# A minibinder for the KH-like domain of Der

The surface covered by this binder runs from a helix across several neighboring strands to loops rich in arginine and lysine. It belongs to the KH-like domain of the GTPase Der from Streptococcus thermophilus. The binder, a 94-residue miniprotein, met it with three helices.

Target sequence: RRISSAVLNDVIMDAIAINPTPTDKGKRLKIFYGTQVSVKPPTFVIFVNEEELMHFSYMRFLENQIRQAFGFEGTPIHLIARKRK

Starting binder: SRRARILDYMDELLDALLEANPEYKYLFENKIEKAPSDEASLLSAETKAAIEEALDALASIFNDFLEDVDALDEDDEEDLDAVGRRHIAAVRAQ

Predicted structure:
């Protein structure tokens, strides 16, 4: 199943409102947008300011929000943080 | 909305990129791993470099498109559809 970027990014924005992005070493993680690059398994690239700021715990939080929003319970999904160059 | 339309064009750009570059589609479906948390990978250096190239290509087409979208003036702007179609055509022609 392919999720449109518009719908995906609404879910991401809602997730950030619930749980603000982390700050580390005086820098805040900025998530610019996400896009789904594969369907089997569902794989999402999340473009960010710094890949290192995407702590595993926050990535897991986003993963769970996406899984819950789109009905992927019990399904492996992949999130990849990528620095926007 | 305008944001939704921009993101719809980005989906079309992704589709065009993958159609023009079936090797990128293969890499995204079969080889891409969670990062940066994946400290142990069985992928060869060549495969990792190919994945980086695919991600770089995706980032580049998105950044080029968004740069032109950001240059549009809301009052006297070049049509968003014209920008979107131009960028999609450029990806298809590569």
């Amino acid at each position: 199943r392919r999720i449109s970027s518009a719908v995906l990014n609404d879910v991401i924005m809602d997730a950030i409102a619930i749980n603000p992005t982390p700050t580390d070493k005086g820098k805040r993680l900025k998530i610019f947008y996400g896009t789904q690059v594969s369907v089997k398994p569902p794989t999402f690239v999340i473009f960010v300011n710094e890949e290192e700021l995407m702590h595993f715990s926050y990535m897991r939080f986003l993963e769970n929000q996406i899984r819950q929003a789109f009905g992927f319970e019990g399904t492996p999904i992949h999130l990849i943080a990528r620095k926007r160059k | 909305s305008r944001r939704a339309r921009i993101l719809d064009y980005m989906d079309e750009l992704l589709d065009a990129l993958l159609e023009a570059n079936p090797e990128y589609k293969y890499l995204f479906e079969n080889k891409i791993e969670k990062a940066p948390s994946d400290e142990a990978s069985l992928l060869s250096a060549e495969t990792k470099a190919a994945i980086e190239e695919a991600l770089d290509a995706l980032a580049s087409i998105f950044n080029d498109f968004l740069e032109d979208v950001d240059a549009l003036d809301e009052d006297d702007e070049e049509d968003l559809d014209a920008v979107g179609r131009r960028h999609i055509a450029a990806v298809r022609a590569q």

All structures and outcomes described here were computed, not measured. Each step applied one or two swaps to the best design so far, called the reference, and only predicted improvements were carried forward.

## Step 1: D11→Y and A35→M

D11→Y in binder helix 1, together with A35→M in helix 2, greatly weakened predicted binding. D11 had hydrogen-bonded to the side chain and backbone of target S5, whereas A35 had no regular partner. The variant could not be placed reliably. Tyrosine may have disrupted a compact polar contact, but the two swaps were not separated. The starting design remained the reference.

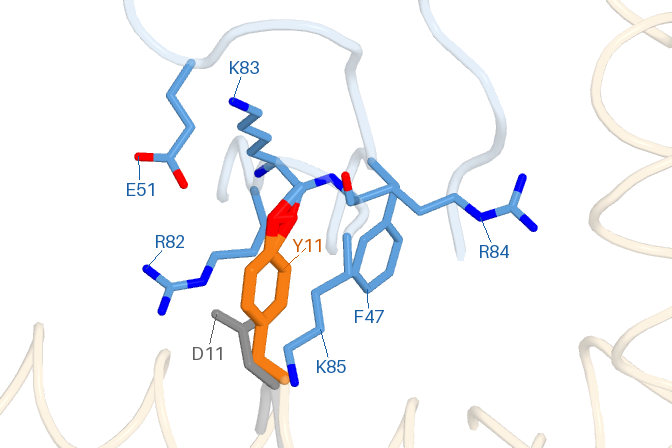
D11→Y with the old binder laid onto the new pose, showing the old side chain in gray, the new one in orange, and target F47, E51 and R82 to K85 in blue. The close-ups each come from a single predicted structure, whose polar contacts are dashed; the text follows the consensus of the predictions, so the two can differ.

## Step 2: L7→F and A59→N

Judged against the reference, L7→F in helix 1 and A59→N in helix 3 conferred better predicted binding. F7 kept leucine's contacts with target S5, A6 and N9 and also reached Y33. Where A59 had only grazed target F47, N59 lay against F47, R84 and K85 and hydrogen-bonded to the backbone of K83 and K85. Binder R3 also gained a salt bridge to target D10. The larger ring, the amide or both could have helped. This variant became the reference.

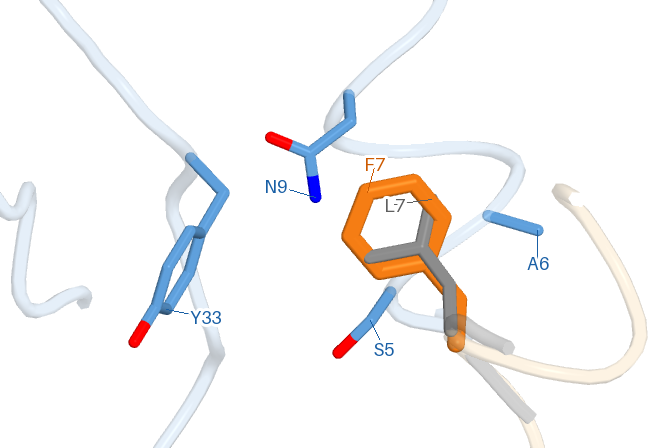
L7→F beside target S5, A6, N9 and Y33.

## Step 3: E33→G

By the model's reckoning, E33→G in helix 2 gave about as good a binder as the reference. The glutamate had made no lasting contact. The glycine backbone hydrogen-bonded to target H78, but contacts elsewhere were lost, including that of binder L58 with target F47. Gains and losses may have cancelled, and the swap was dropped.

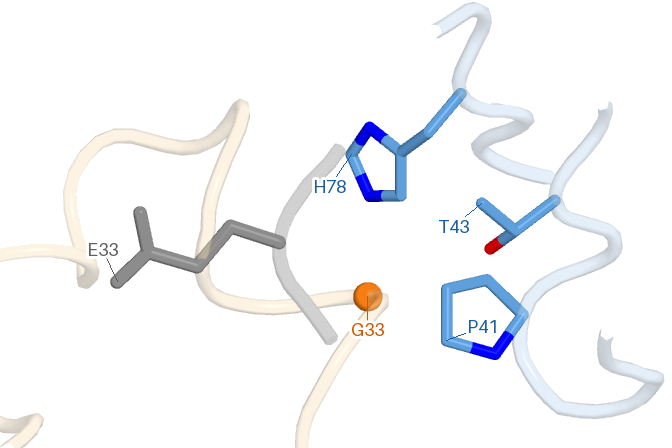
E33→G near target P41, T43 and H78, with the old binder laid onto the new pose.

## Step 4: S60→Q

The binding prediction for S60→Q in helix 3 was essentially no change. Serine had only brushed target K85, and the longer glutamine found no consistent partner, suggesting a peripheral position. S60 stayed.

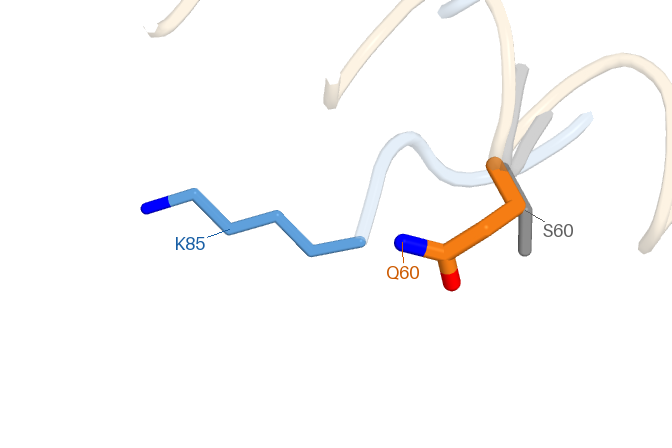
S60→Q near target K85.

## Step 5: E33→A

With E33→A in helix 2, predicted binding improved slightly relative to the reference. Unlike glutamate, alanine rested against target P41 and H78, although binder N59 no longer leaned on target K85. A methyl group may have suited these two rings somewhat better than a long, charged side chain. A33 joined the reference.

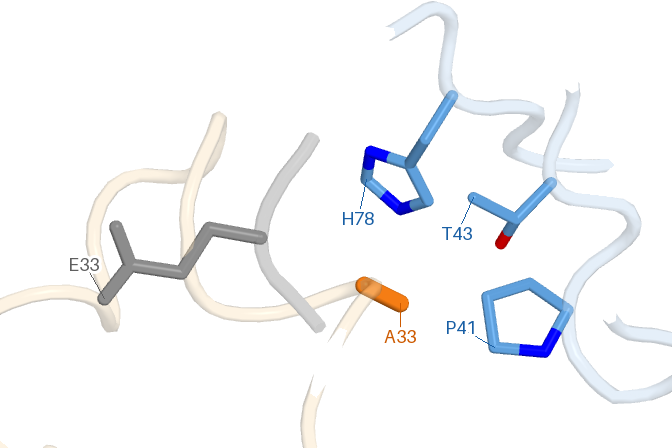
E33→A near target P41, T43 and H78, with the old binder laid onto the new pose.

## Step 6: F62→Y

F62→Y in helix 3 left predicted binding much as it was. Both rings sat against target Y33, T35 and F47. The new hydroxyl hydrogen-bonded to T35, while binder A33 and L55 lost touch with target H78 and V45, respectively. A hydroxyl must give up water to bond at an interface, which may have limited its value. F62 was retained.

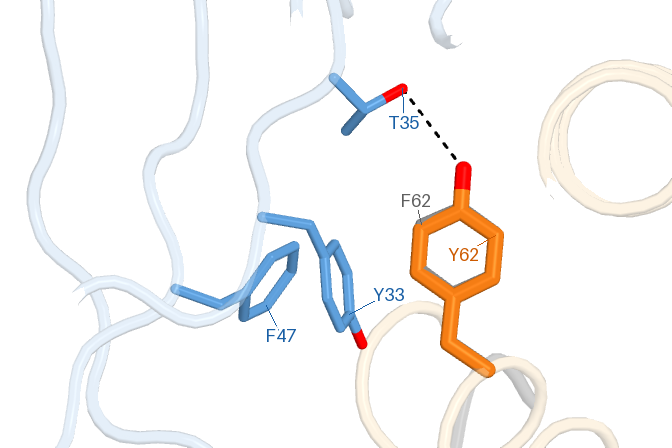
F62→Y beside target Y33, T35 and F47.

## Step 7: E29→D

Compared with the reference, E29→D in helix 2 brought no real change in predicted binding. Glutamate had skimmed target S38 and K40, and the shorter aspartate hydrogen-bonded to S38. That bond apparently added little, and the swap was set aside.

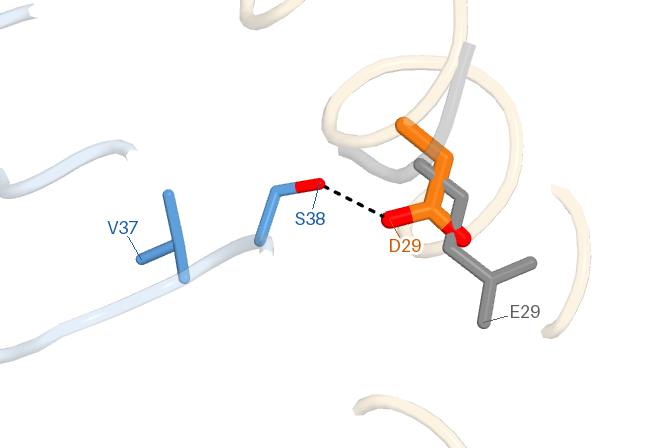
E29→D near target V37 and S38.

## Step 8: D15→A

The D15→A variant, altered in helix 1, was modelled as binding about as well as the reference. Alanine gave up a salt bridge to target R2, but binder D11 formed one with the same arginine. The neighboring acid may have compensated. The reference kept D15.

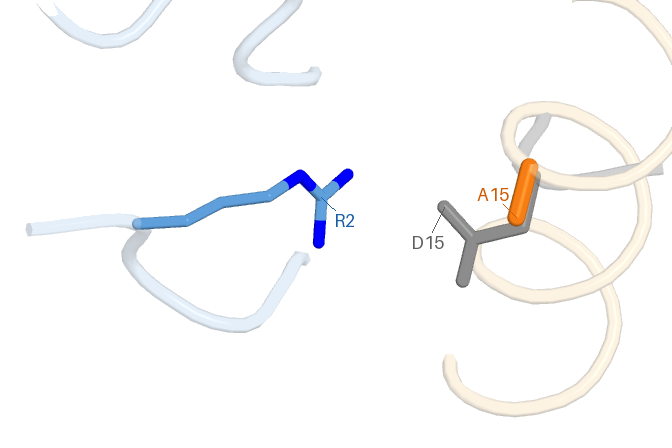
D15→A near target R2.

## Step 9: L14→N and A33→N

For L14→N in helix 1 with A33→N in helix 2, the computed verdict on binding was little change. L14 had only marginal contacts, whereas N14 hydrogen-bonded to the backbone of target Q36. N33 still met target P41 but not H78, and binder L55 and L58 lost their respective contacts with target V45 and F47. The polar gain may have offset the lost packing. Neither swap was kept.

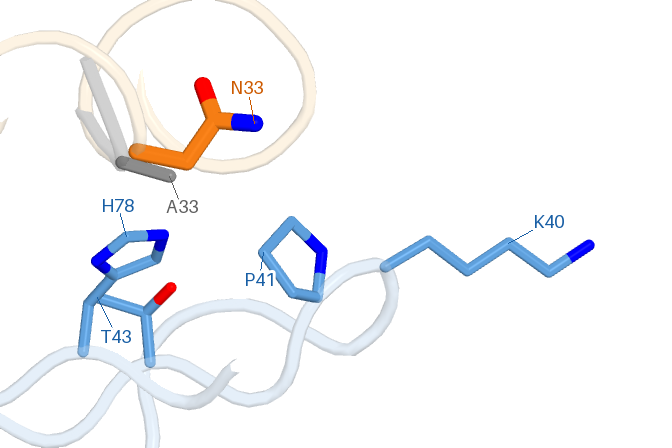
A33→N among target K40, P41, T43 and H78.

## Step 10: N59→A and F62→Y

With N59→A and F62→Y in helix 3, predicted binding persisted nearly unchanged. Alanine lost the hydrogen bond to the backbone of target K83 and most of the contact with F47, while Y62 again bonded to target T35. Binder E52 lost its salt bridge to target R82. Since F62→Y alone had been neutral, N59 seemed dispensable in this setting. The reference stood.

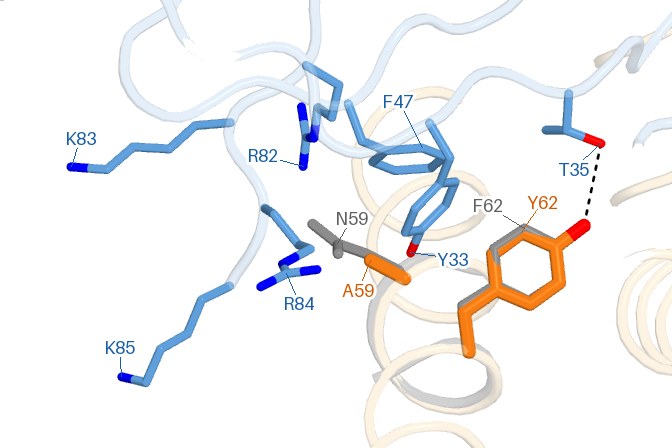
N59→A and F62→Y with target Y33, T35, F47 and R82 to K85.

## Step 11: R3→Y and D56→F

R3→Y in helix 1 and D56→F in helix 3 left modelled binding about the same. Y3 traded a salt bridge with target D10 for a hydrogen bond to the backbone of N9. F56 gave up bridges to target R82 and K85 and found no partner. A new bridge from binder E67 to K85 may have softened these losses. Both swaps were discarded.

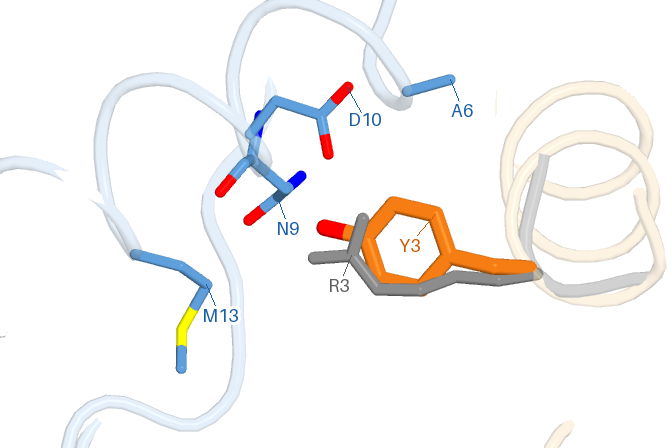
R3→Y beside target A6, N9, D10 and M13.

## Step 12: F7→Y

Set against the reference, F7→Y in helix 1 conferred no appreciable change in predicted binding. Both rings covered target S5, A6, N9 and Y33, and the hydroxyl added no hydrogen bond to the target. F7 stayed.

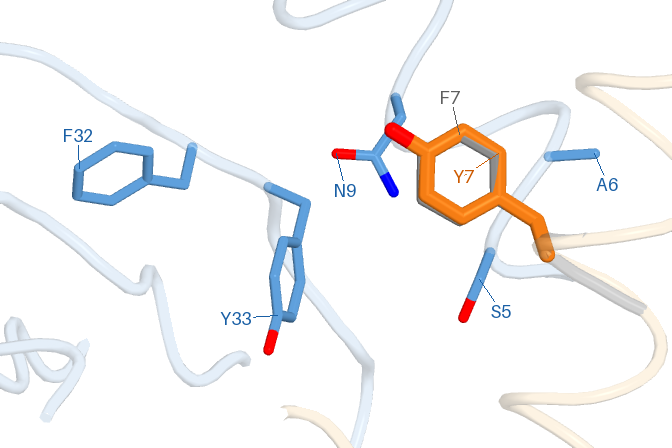
F7→Y with target S5, A6, N9, F32 and Y33.

## Step 13: F7→V and E52→R

The variant with F7→V in helix 1 and E52→R in helix 3 was predicted to be a far weaker binder than the reference. F7 had spanned target S5, A6, N9 and Y33, and E52 had formed a salt bridge with target R82. No dependable arrangement emerged for the variant. Short, branched valine may have filled its site poorly, or the new arginine may have repelled R82, but neither swap was tested alone. Both were dropped.

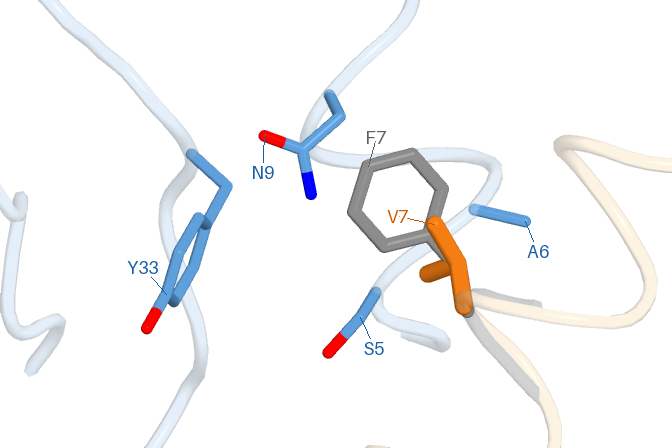
F7→V with target S5, A6, N9 and Y33.

## Step 14: N59→Y

The prediction for N59→Y in helix 3 was no clear change in binding. Tyrosine kept the contact with target F47 and extended along R84 and K85, but lost the hydrogen bond to the K83 backbone. Broader packing plausibly made up for that bond. N59 remained.

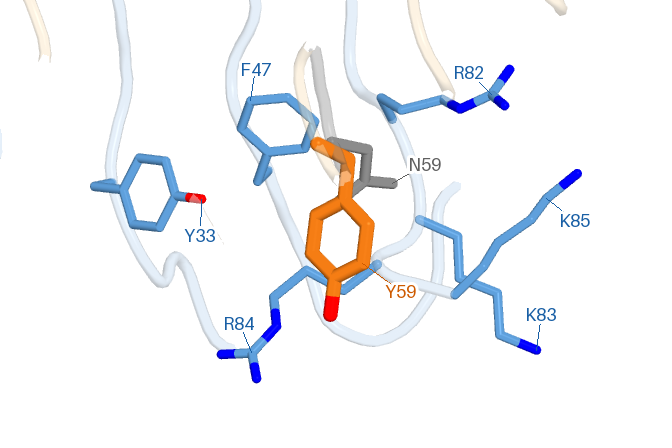
N59→Y with target Y33, F47 and R82 to K85.

## Step 15: N63→E

After N63→E in helix 3, predicted binding held roughly level with the reference. Asparagine had lain against target R84 and bonded to the K85 backbone. Glutamate stayed against R84, replacing that bond with a salt bridge to R84 and a hydrogen bond to target Y33. Binder N59 lost its bond to the backbone of target K83. The exchange brought no evident advantage and was not kept.

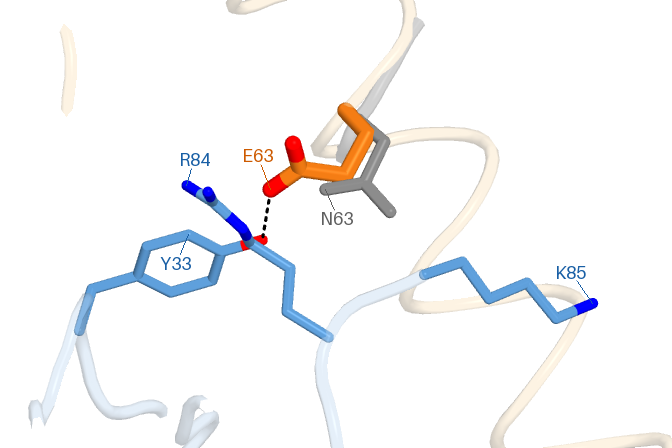
N63→E beside target Y33, R84 and K85.

## Step 16: E52→Q

E52→Q in helix 3 left expected binding about where it was. The neutral amide lost the salt bridge to target R82 but still hydrogen-bonded to it, suggesting that a negative charge was not essential here. The reference kept E52.

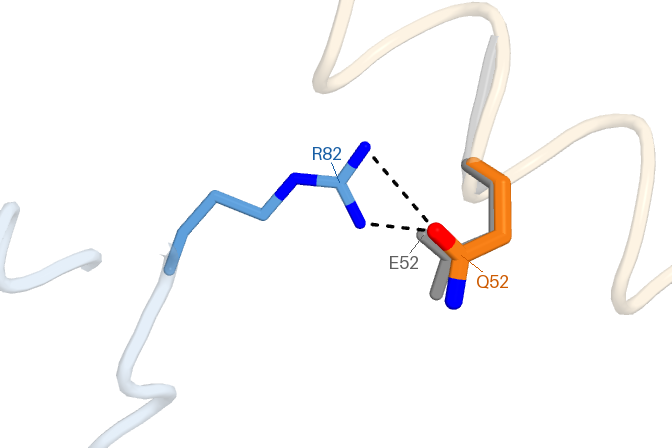
E52→Q beside target R82.

## Step 17: I32→L and A33→G

Judged against the reference, I32→L and A33→G in helix 2 made little difference to predicted binding. Leucine kept isoleucine's contact with target I80 and exchanged V37 for T43. Glycine replaced alanine's contacts with target P41 and H78 by a backbone hydrogen bond to H78. Binder L14 now met target V37, perhaps compensating. Neither swap went forward.

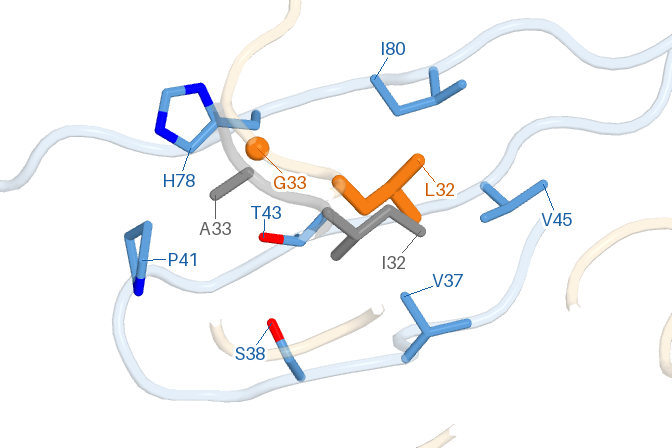
I32→L and A33→G with target residues including V37, P41, T43, H78 and I80.

## Step 18: F7→L

By the model's estimate, the F7→L variant in helix 1 bound about as well as the reference. Leucine kept target S5, A6 and N9 but no longer reached Y33, and binder R3 traded its bridge to target D10 for contacts with target M13 and F32. The ring thus seemed dispensable here, as N59 had in step 10, so neither could take sole credit for step 2. F7 was retained.

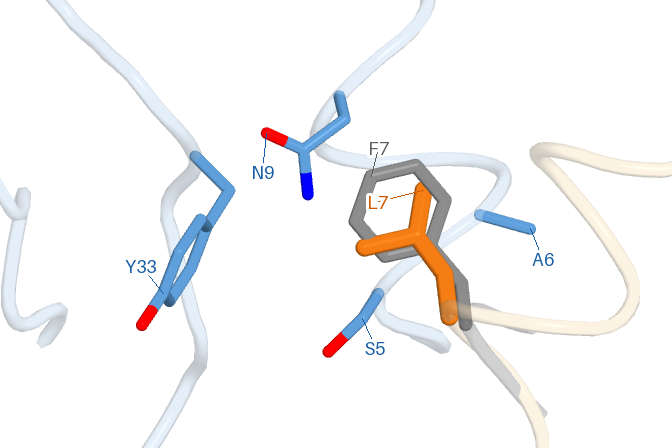
F7→L beside target S5, A6, N9 and Y33.

## Step 19: N63→D

The binding prediction for N63→D in helix 3 was a slight gain. Aspartate stayed against target R84 and added a salt bridge to it, although asparagine's bond to the K85 backbone was lost, as was that of binder N59 to target K83. Glutamate had formed the same bridge without benefit, so charge alone did not explain the result. The shorter acid may have fitted better. D63 was kept.

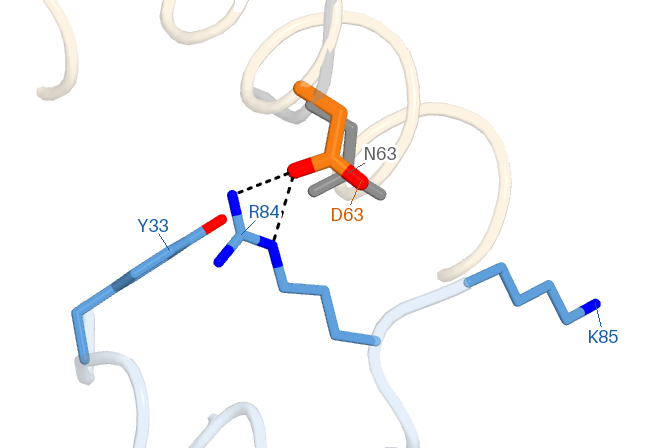
N63→D beside target Y33, R84 and K85.

## The resulting design

The best design carried L7→F, E33→A, A59→N and N63→D. It was predicted to bind far better than the start, with a confidently modelled interface.

Final binder: SRRARIFDYMDELLDALLEANPEYKYLFENKIAKAPSDEASLLSAETKAAIEEALDALNSIFDDFLEDVDALDEDDEEDLDAVGRRHIAAVRAQ

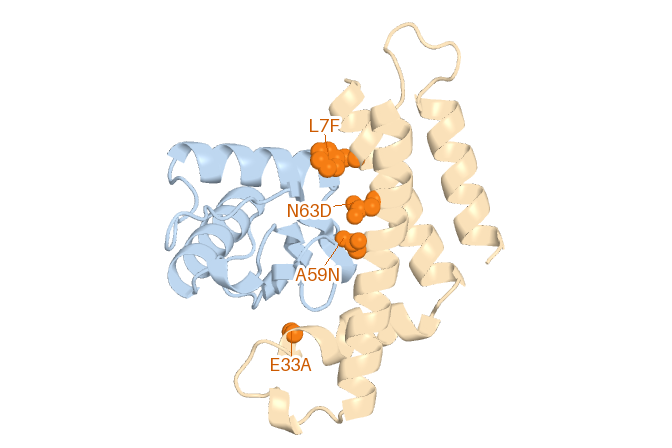
The final complex, with the target in pale blue, the binder in pale orange and the side chains that differ from the start as orange spheres.

## What this target wants from a binder

The predictions favored nonpolar coverage of the target's strands: binder M10, F62 and L66 on target Y33, L58 and F62 on F47, L55 on V45, F28 on V37, and I32 on I80. Several of these were never varied, so their importance was inferred from contacts alone. Binder position 7 accepted phenylalanine, tyrosine or leucine, position 33 slightly preferred alanine to glutamate, and position 59 tolerated very different side chains.

Around this core, the favored design held target S5 with binder D11 and faced the target's basic residues R82, R84 and K85 with acids at binder positions 52, 56 and 63. Aspartate had a slight edge at 63, and glutamine sufficed at 52. An extra hydrogen bond or salt bridge seldom improved the prediction.

The combinations to avoid were D11→Y with A35→M, and F7→V with E52→R. Although neither loss was traced to one swap, a cautious reading of the predictions favors keeping aspartate at binder position 11, a sizeable hydrophobic side chain at 7, and no positive charge opposite target R82.